# An antibody Fv against a DUF1697 domain-containing protein

The starting design is an antibody Fv of 220 residues, set against the helices, loops and a strand of a DUF1697 domain-containing protein.

Target sequence: MTRYVALLRAVNIGGGSSMVMTELKEVFVSCGFDGVATYIQSGNVVFGCPETDEVAILAEIDRGIKQRWGRDVPVLLRSLAELDAMIAANPYLDVQTDHTKLLVTMLSSDPGADKQAALAAPPGETGTLTLLGRDVFVHVPDGYGRSKLSNAFVEKKTGVVGTTRNWRSVLKLRDMAAA

Starting design: VH: DVQLQESGPSLVKPSQTLSLTCSVTGDPDYYGRWSWIRKFPGNRLEYMGYVLFDWVAVYNPSLKSRISITRDTSKNQYYLDLNSVTTEDTATYYCANRGLAYWGQGTLVTVSA VL: DIVLTQSPATLSVTPGNSVSLSCRASQSVQRNAHWYQQKSHESPRLLIKYASQRESGIPSRFRGRGRGTRFRLSINSVETEDFGMYFCQQRLGPRLTFGGGTKLEIK

Structure prediction before any mutation:
């Protein structure tokens, strides 16, 4: 049984219809996943599954979401082992104790070495970012709302779909996945 | 600010386990890297490893079969155990936190018969 | 692991002159290279983080530059308190490594 976190992109950010987290939990249960729990309103779901093929897991999630809401919602997946490796790899770990100023944009795939080499903050930006594998680590000393290092910026520069969470949420999700 | 202080023996015999404690006061980064570093005679620094909270430990591969770094979250202390020491392990040992911006004063450990 | 090679191993300088220390990484660390000073009988002191950002309280005569695999620390007009060891470090996780060091000594 492998533990996972699914992160839905852009859930509940519009003013129209919203995705109810208890219903999202029910969708994941209907996929046959174990120990399903949600965290806050951002579309974070922790669960267990014996399957280790990410593509297969995401296909089941995509079918459930499409059936329930008729929407194609991008979903990012990380195992507990991947979360632990990502947390250890964060080059900005230790430099900021306000964990809302540390973020990660998790990408659906590794954008490759050329994108890693080219990734840079725009002129005038006080924040910094680092791409490792399929994770973009972000440090924003002046706060995320004032930074140009948004989810959209990272997606534009890498050419890969992603979703962003602050470090506090990452640590909480890891803790939930390990329970 | 954070203050760190190493404590433990200054002399250890070959083949024994070297055990050190780092005591931490002030405002550490609890979810950061709780690190151990050593300085050899001849002024070379070696990053030995760290523990993240109490979940994950990451070790220098040259030490991985001998080293353990653990943390007691209730005491603001964390520990280094280095097994099967030899005279090559003679060094000044430092603990560090907050991106290695804050270091203990260091403790010299001599390994000799 | 990422190997950091520092050069020169020893650098002799007359106070008032300027120097530059080199650090080369075996693979790109992007901007995740840092510089430390260690004087005799003291703990290491962080000087420069993220290639070029001076730590609080570090004199402006210390300047870092570089990205990728090549980094330099410059000391403009060396002062007598600047003599000691200088280490580069990388933090492109999960494992952190130090360079072999450069000794800055009086000529």

Residues labelled heavy or light belong to the antibody, and numbering runs sequentially along each chain rather than following an antibody scheme. All structures and outcomes here are computer predictions, with binding judged by how a model scores the interface and never measured.

The heavy chain lies over the largely helical stretch from target Asp84 to His99. Heavy Arg33, in CDR-H1, hydrogen-bonds to the backbone of target Ala88 and Asn90. From CDR-H2, heavy Leu52 rests on target Ile87, Ala88 and Leu93, while heavy Trp55 reaches target Leu171 and Arg174. The light chain covers target Pro91, Tyr92 and Val95 and extends to Gln116 and the strand bearing Thr130, Leu131 and Leu132. Each trial mutates the running best, initially this design, and is compared with it.

## 1. Heavy V58T

With heavy V58T, computed binding goes down. Valine and threonine alike only graze target Ala88 from this CDR-H2 position. Elsewhere, light Pro94 gains contact with target Ala89, and light Asn32 slips off target Pro91. The position may prefer a nonpolar side chain, but its own contacts do not explain the decline. Valine stays.

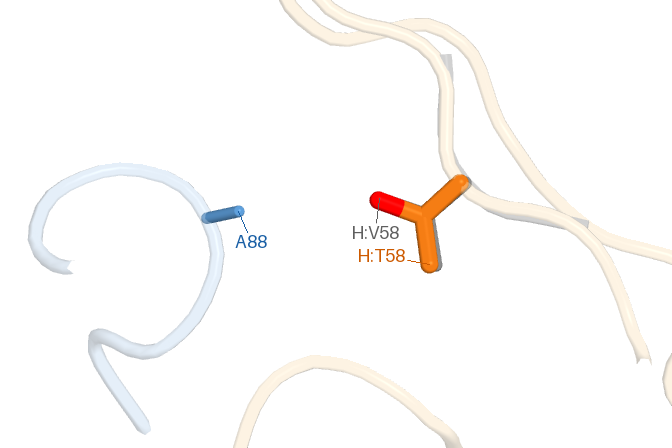
Heavy V58T beside target Ala88, with the old side chain in gray, the new one in orange and the target in blue. In every panel, a dashed line is a polar contact in that particular model; the text counts only contacts that most of the models share.

## 2. Light Y50T

Light Y50T is superior by the score. The CDR-L2 tyrosine lies against target Tyr92 and Val95, whereas threonine merely brushes them and Thr128. The heavy chain adjusts too: Phe53 replaces Trp55 against target Leu171, and Gly99 loses its backbone hydrogen bond to target Asp94. Light Gln30 and Pro94 gain contact with target Thr130 and Ala89, respectively. Removing the ring may let the whole Fv settle differently. This variant becomes the running best.

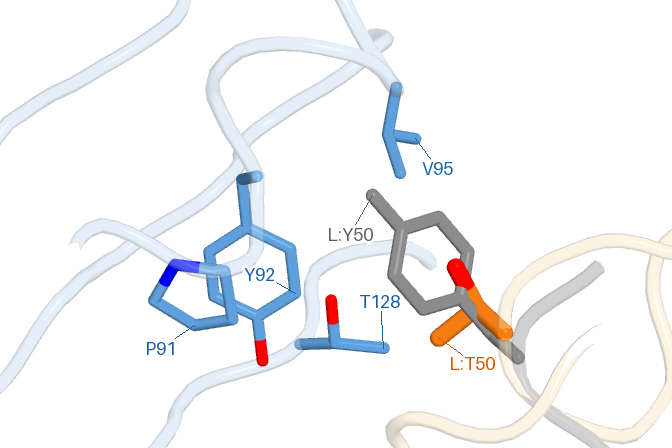
Light Y50T with target Pro91, Tyr92, Val95 and Thr128.

## 3. Light N32Y

The mutation light N32Y is expected to hurt. In CDR-L1, asparagine sits against target Pro91 and hydrogen-bonds to Thr130. Tyrosine keeps these contacts, packs more widely and adds a hydrogen bond to target Tyr92. However, heavy Arg33 loses its bond to the backbone of target Asn90, as does light Gln30 to that of target Leu131. The ring probably wins its contacts by displacing useful ones, and it is not kept.

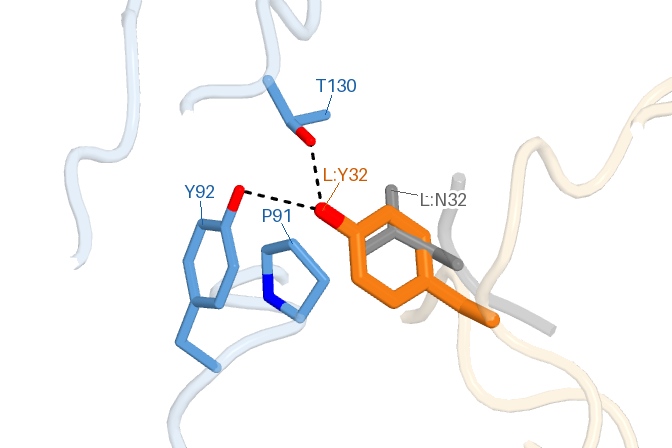
Light N32Y with target Pro91, Tyr92 and Thr130.

## 4. Heavy R33Q

Heavy R33Q is inferior by the score. In the running best, arginine bonds to the backbone of target Ala88 and Asn90 and forms a salt bridge with Asp94. Glutamine touches target Leu93 and hydrogen-bonds to Asp94, but gives up the bridge and the bonds to Ala88 and Asn90. A shorter, neutral amide seems a poor substitute for a guanidinium group among carbonyl and carboxylate oxygens. Arginine remains.

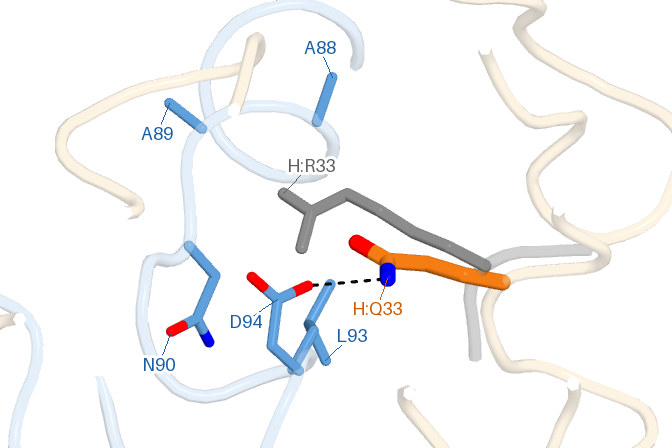
Heavy R33Q with target Ala88, Asn90, Leu93 and Asp94.

## 5. Light N32V

Computed binding drops with light N32V. Valine still meets target Pro91 but cannot hydrogen-bond to Thr130, and no other contact changes. Taken with the tyrosine result, this suggests that the position needs a side chain both compact and polar. Asparagine is retained.

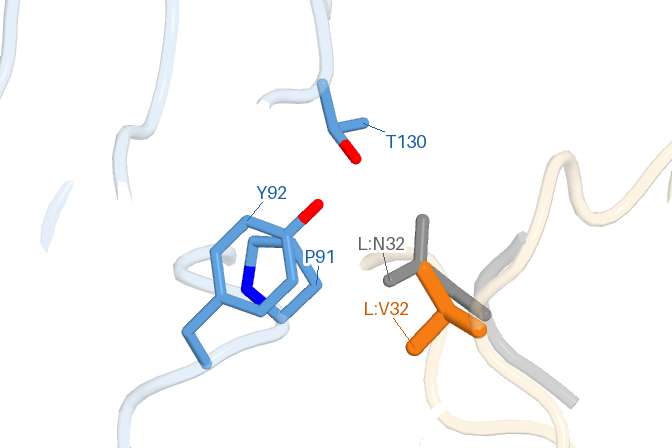
Light N32V near target Pro91, Tyr92 and Thr130.

## 6. Light L92Y

Light L92Y sends computed binding up. From CDR-L3, leucine reaches only target Leu132. Tyrosine lies along target Thr130, Leu131 and Leu132, and hydrogen-bonds to Gln116 and the Leu131 backbone. Light Ser28 also bonds to target Gln116, and heavy Phe53 gains contact with target Ile87. A flat ring with a polar edge may suit this strand better than a branched aliphatic group. The mutation joins light Y50T in the running best.

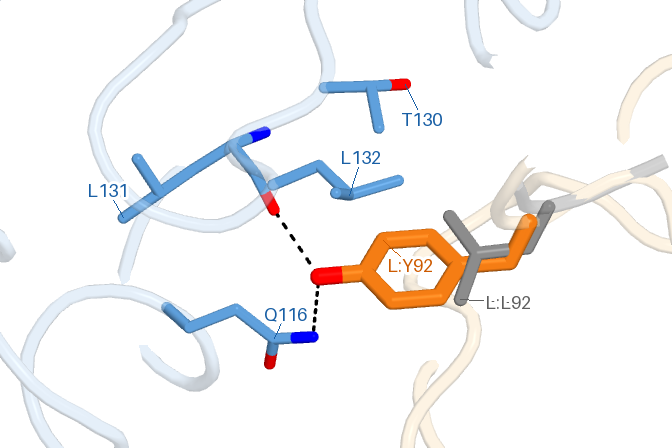
Light L92Y with target Gln116, Thr130, Leu131 and Leu132.

## 7. Light G93S

By the score, light G93S is far inferior. This CDR-L3 glycine skims target Ala88, Ala89 and Leu132, while serine makes no lasting contact. Among other shifts, heavy Arg33 trades its bond to the backbone of target Ala88 for one to Leu93, and heavy Asp29 comes close to the like charge of target Asp94. The loop may depend on glycine's small size or backbone freedom, so that even serine disturbs the wider fit. Glycine stays.

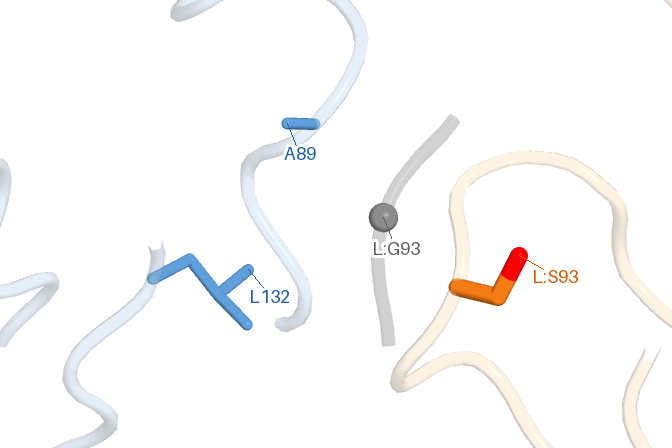
Light G93S with target Ala89 and Leu132.

## 8. Heavy L52V

Heavy L52V leaves computed binding about level. Leucine spans target Ile87, Ala88 and Leu93, and the shorter valine keeps only Ile87. Neighbours may compensate: heavy Arg33 now leans on target Leu93, and heavy Tyr31 and Trp55 cover target Leu171 as heavy Phe53 withdraws. The running best keeps leucine.

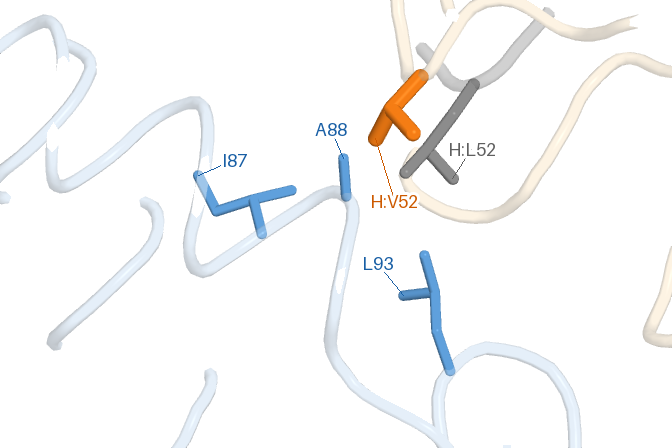
Heavy L52V with target Ile87, Ala88 and Leu93.

## 9. Heavy D29N

Heavy D29N is expected neither to help nor to hurt. The CDR-H1 aspartate rests on target Thr97, whereas asparagine, whose amide can donate hydrogen bonds, engages the backbone of target Leu93 and Asp94. Heavy Phe53 meanwhile loses contact with target Ile87. The new bonds may only repay that loss and the cost of shedding water. The mutation is not carried forward.

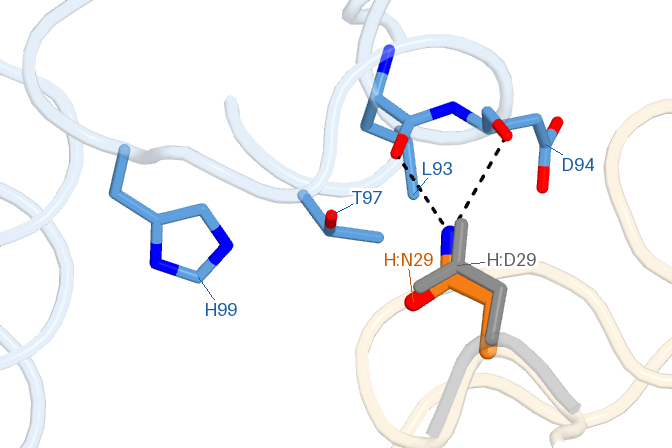
Heavy D29N with target Leu93, Asp94, Thr97 and His99.

## 10. Heavy F53G

With heavy F53G, computed binding falls. The CDR-H2 phenylalanine bridges target Ile87 and Leu171, nonpolar residues on separate helices, and glycine holds neither. Heavy Tyr31 moves onto target Leu171, but heavy Asp29 approaches the acidic target Asp94 and some light-chain contacts lapse. Lost hydrophobic burial is a likely cause, and phenylalanine remains.

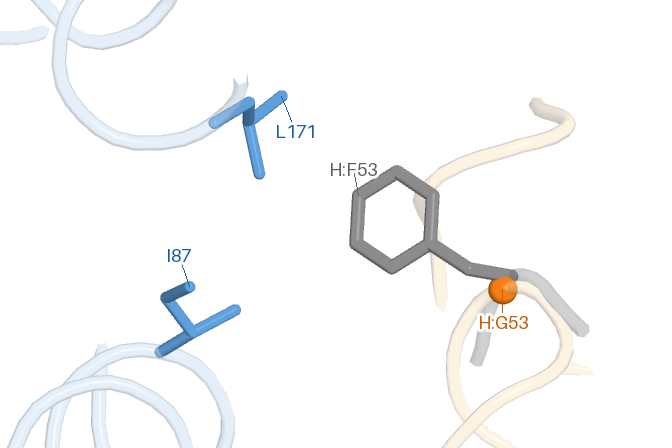
Heavy F53G with target Ile87 and Leu171.

## 11. Heavy Y31E+Y50M+V56I

The combination heavy Y31E+Y50M+V56I is expected to help. In CDR-H1, Glu31 hydrogen-bonds to target His99, which tyrosine simply lay against. In CDR-H2, Met50 gives up tyrosine's bond to the backbone of target Ala88 and scarcely reaches that residue. Heavy Ile56 fits against target Ile87 and Ala88, where valine only grazed Ala88. Light Lys49 also gains contact with target Val95.

A polar partner for histidine and fuller nonpolar packing could outweigh the lost bond, but no single mutation can be credited. All three enter the running best.

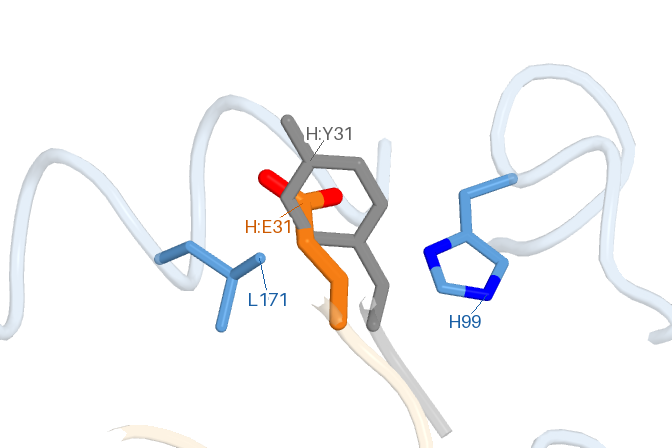
Heavy Y31E with target His99 and Leu171.

## 12. Light Y92H

Light Y92H is roughly equal by the score. Histidine keeps contact with target Leu132 but loses tyrosine's other packing and its bonds to Gln116 and Leu131. Light Ser28 and Arg67 also lose hydrogen bonds, while heavy Glu31 gains a salt bridge with target Arg168. That bridge may compensate, or a polar aromatic ring may matter more here than tyrosine's particular bonds. Tyrosine is retained.

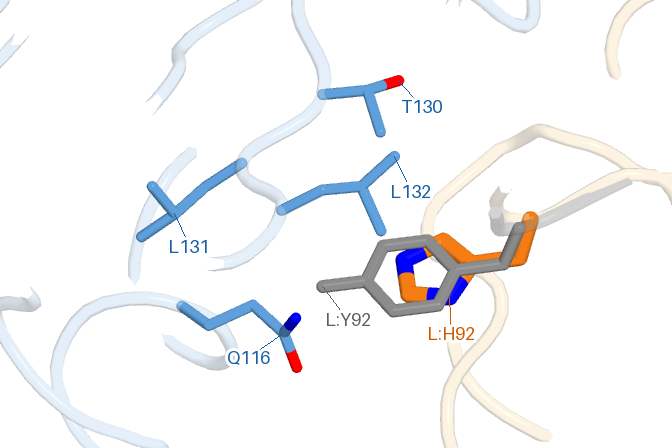
Light Y92H near target Gln116, Thr130, Leu131 and Leu132.

## 13. Heavy R33E

Heavy R33E is expected to hurt severely. Arginine ties the backbone of target Ala88 and Asn90 to the Fv and pairs with Asp94. The glutamate variant cannot be placed reliably on the target, so its contacts are unknown. A carboxylate cannot donate those hydrogen bonds and would plausibly repel target Asp94, which fits the milder loss with neutral glutamine. Arginine stays.

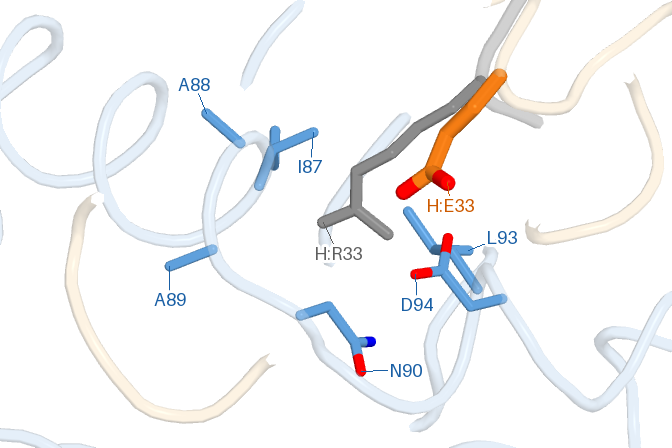
Heavy R33E, laid onto the earlier design's pose, with target Ala88, Asn90, Leu93 and Asp94.

## 14. Heavy V58F

Computed binding hardly moves with heavy V58F. Valine's faint contact with target Ala88 gives way to no persistent contact, and light Pro94 also leaves that residue. Since phenylalanine is tolerated and threonine is not, nonpolar character may count for more than size here. The running best is unchanged.

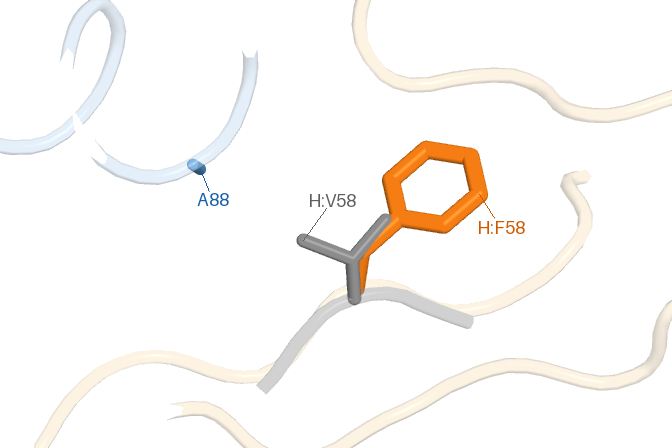
Heavy V58F beside target Ala88.

## The resulting design

The overall best design, from trial 11, carries light Y50T+L92Y and heavy Y31E+Y50M+V56I. It is far superior to the start by the score, and its interface is predicted with confidence.

Final design: VH: DVQLQESGPSLVKPSQTLSLTCSVTGDPDYEGRWSWIRKFPGNRLEYMGMVLFDWIAVYNPSLKSRISITRDTSKNQYYLDLNSVTTEDTATYYCANRGLAYWGQGTLVTVSA VL: DIVLTQSPATLSVTPGNSVSLSCRASQSVQRNAHWYQQKSHESPRLLIKTASQRESGIPSRFRGRGRGTRFRLSINSVETEDFGMYFCQQRYGPRLTFGGGTKLEIK

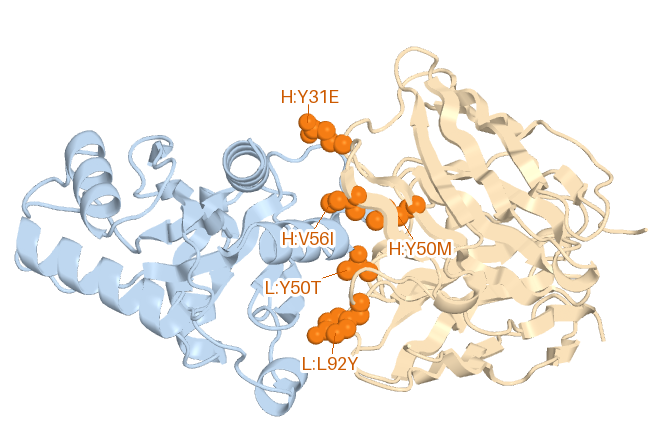
The final complex, with the target in pale blue, the binder in pale orange and the side chains that differ from the start as orange spheres.

## What this target wants

On the heavy chain, the predictions favor arginine at position 33, a long, positive hydrogen-bond donor facing target Ala88, Asn90 and Asp94. They also favor nonpolar cover over target Ile87 and Leu171, notably from heavy Phe53, with either leucine or valine at heavy 52. Heavy Glu31, Met50 and Ile56 are supported only as a set.

On the light chain, they favor compact, polar Asn32 at target Thr130, threonine over tyrosine at light 50, a polar ring at light 92 beside target Leu132, and glycine at light 93.

The changes to avoid most, by predicted binding, are reversing the charge of heavy Arg33 and giving light Gly93 even a serine side chain. Neutralizing heavy Arg33, removing the ring of heavy Phe53, making light 32 bulky or nonpolar, and putting threonine at heavy 58 are also disfavored. Extra contacts at one position are no assurance of a predicted gain, especially when they come at the expense of hydrogen bonds elsewhere.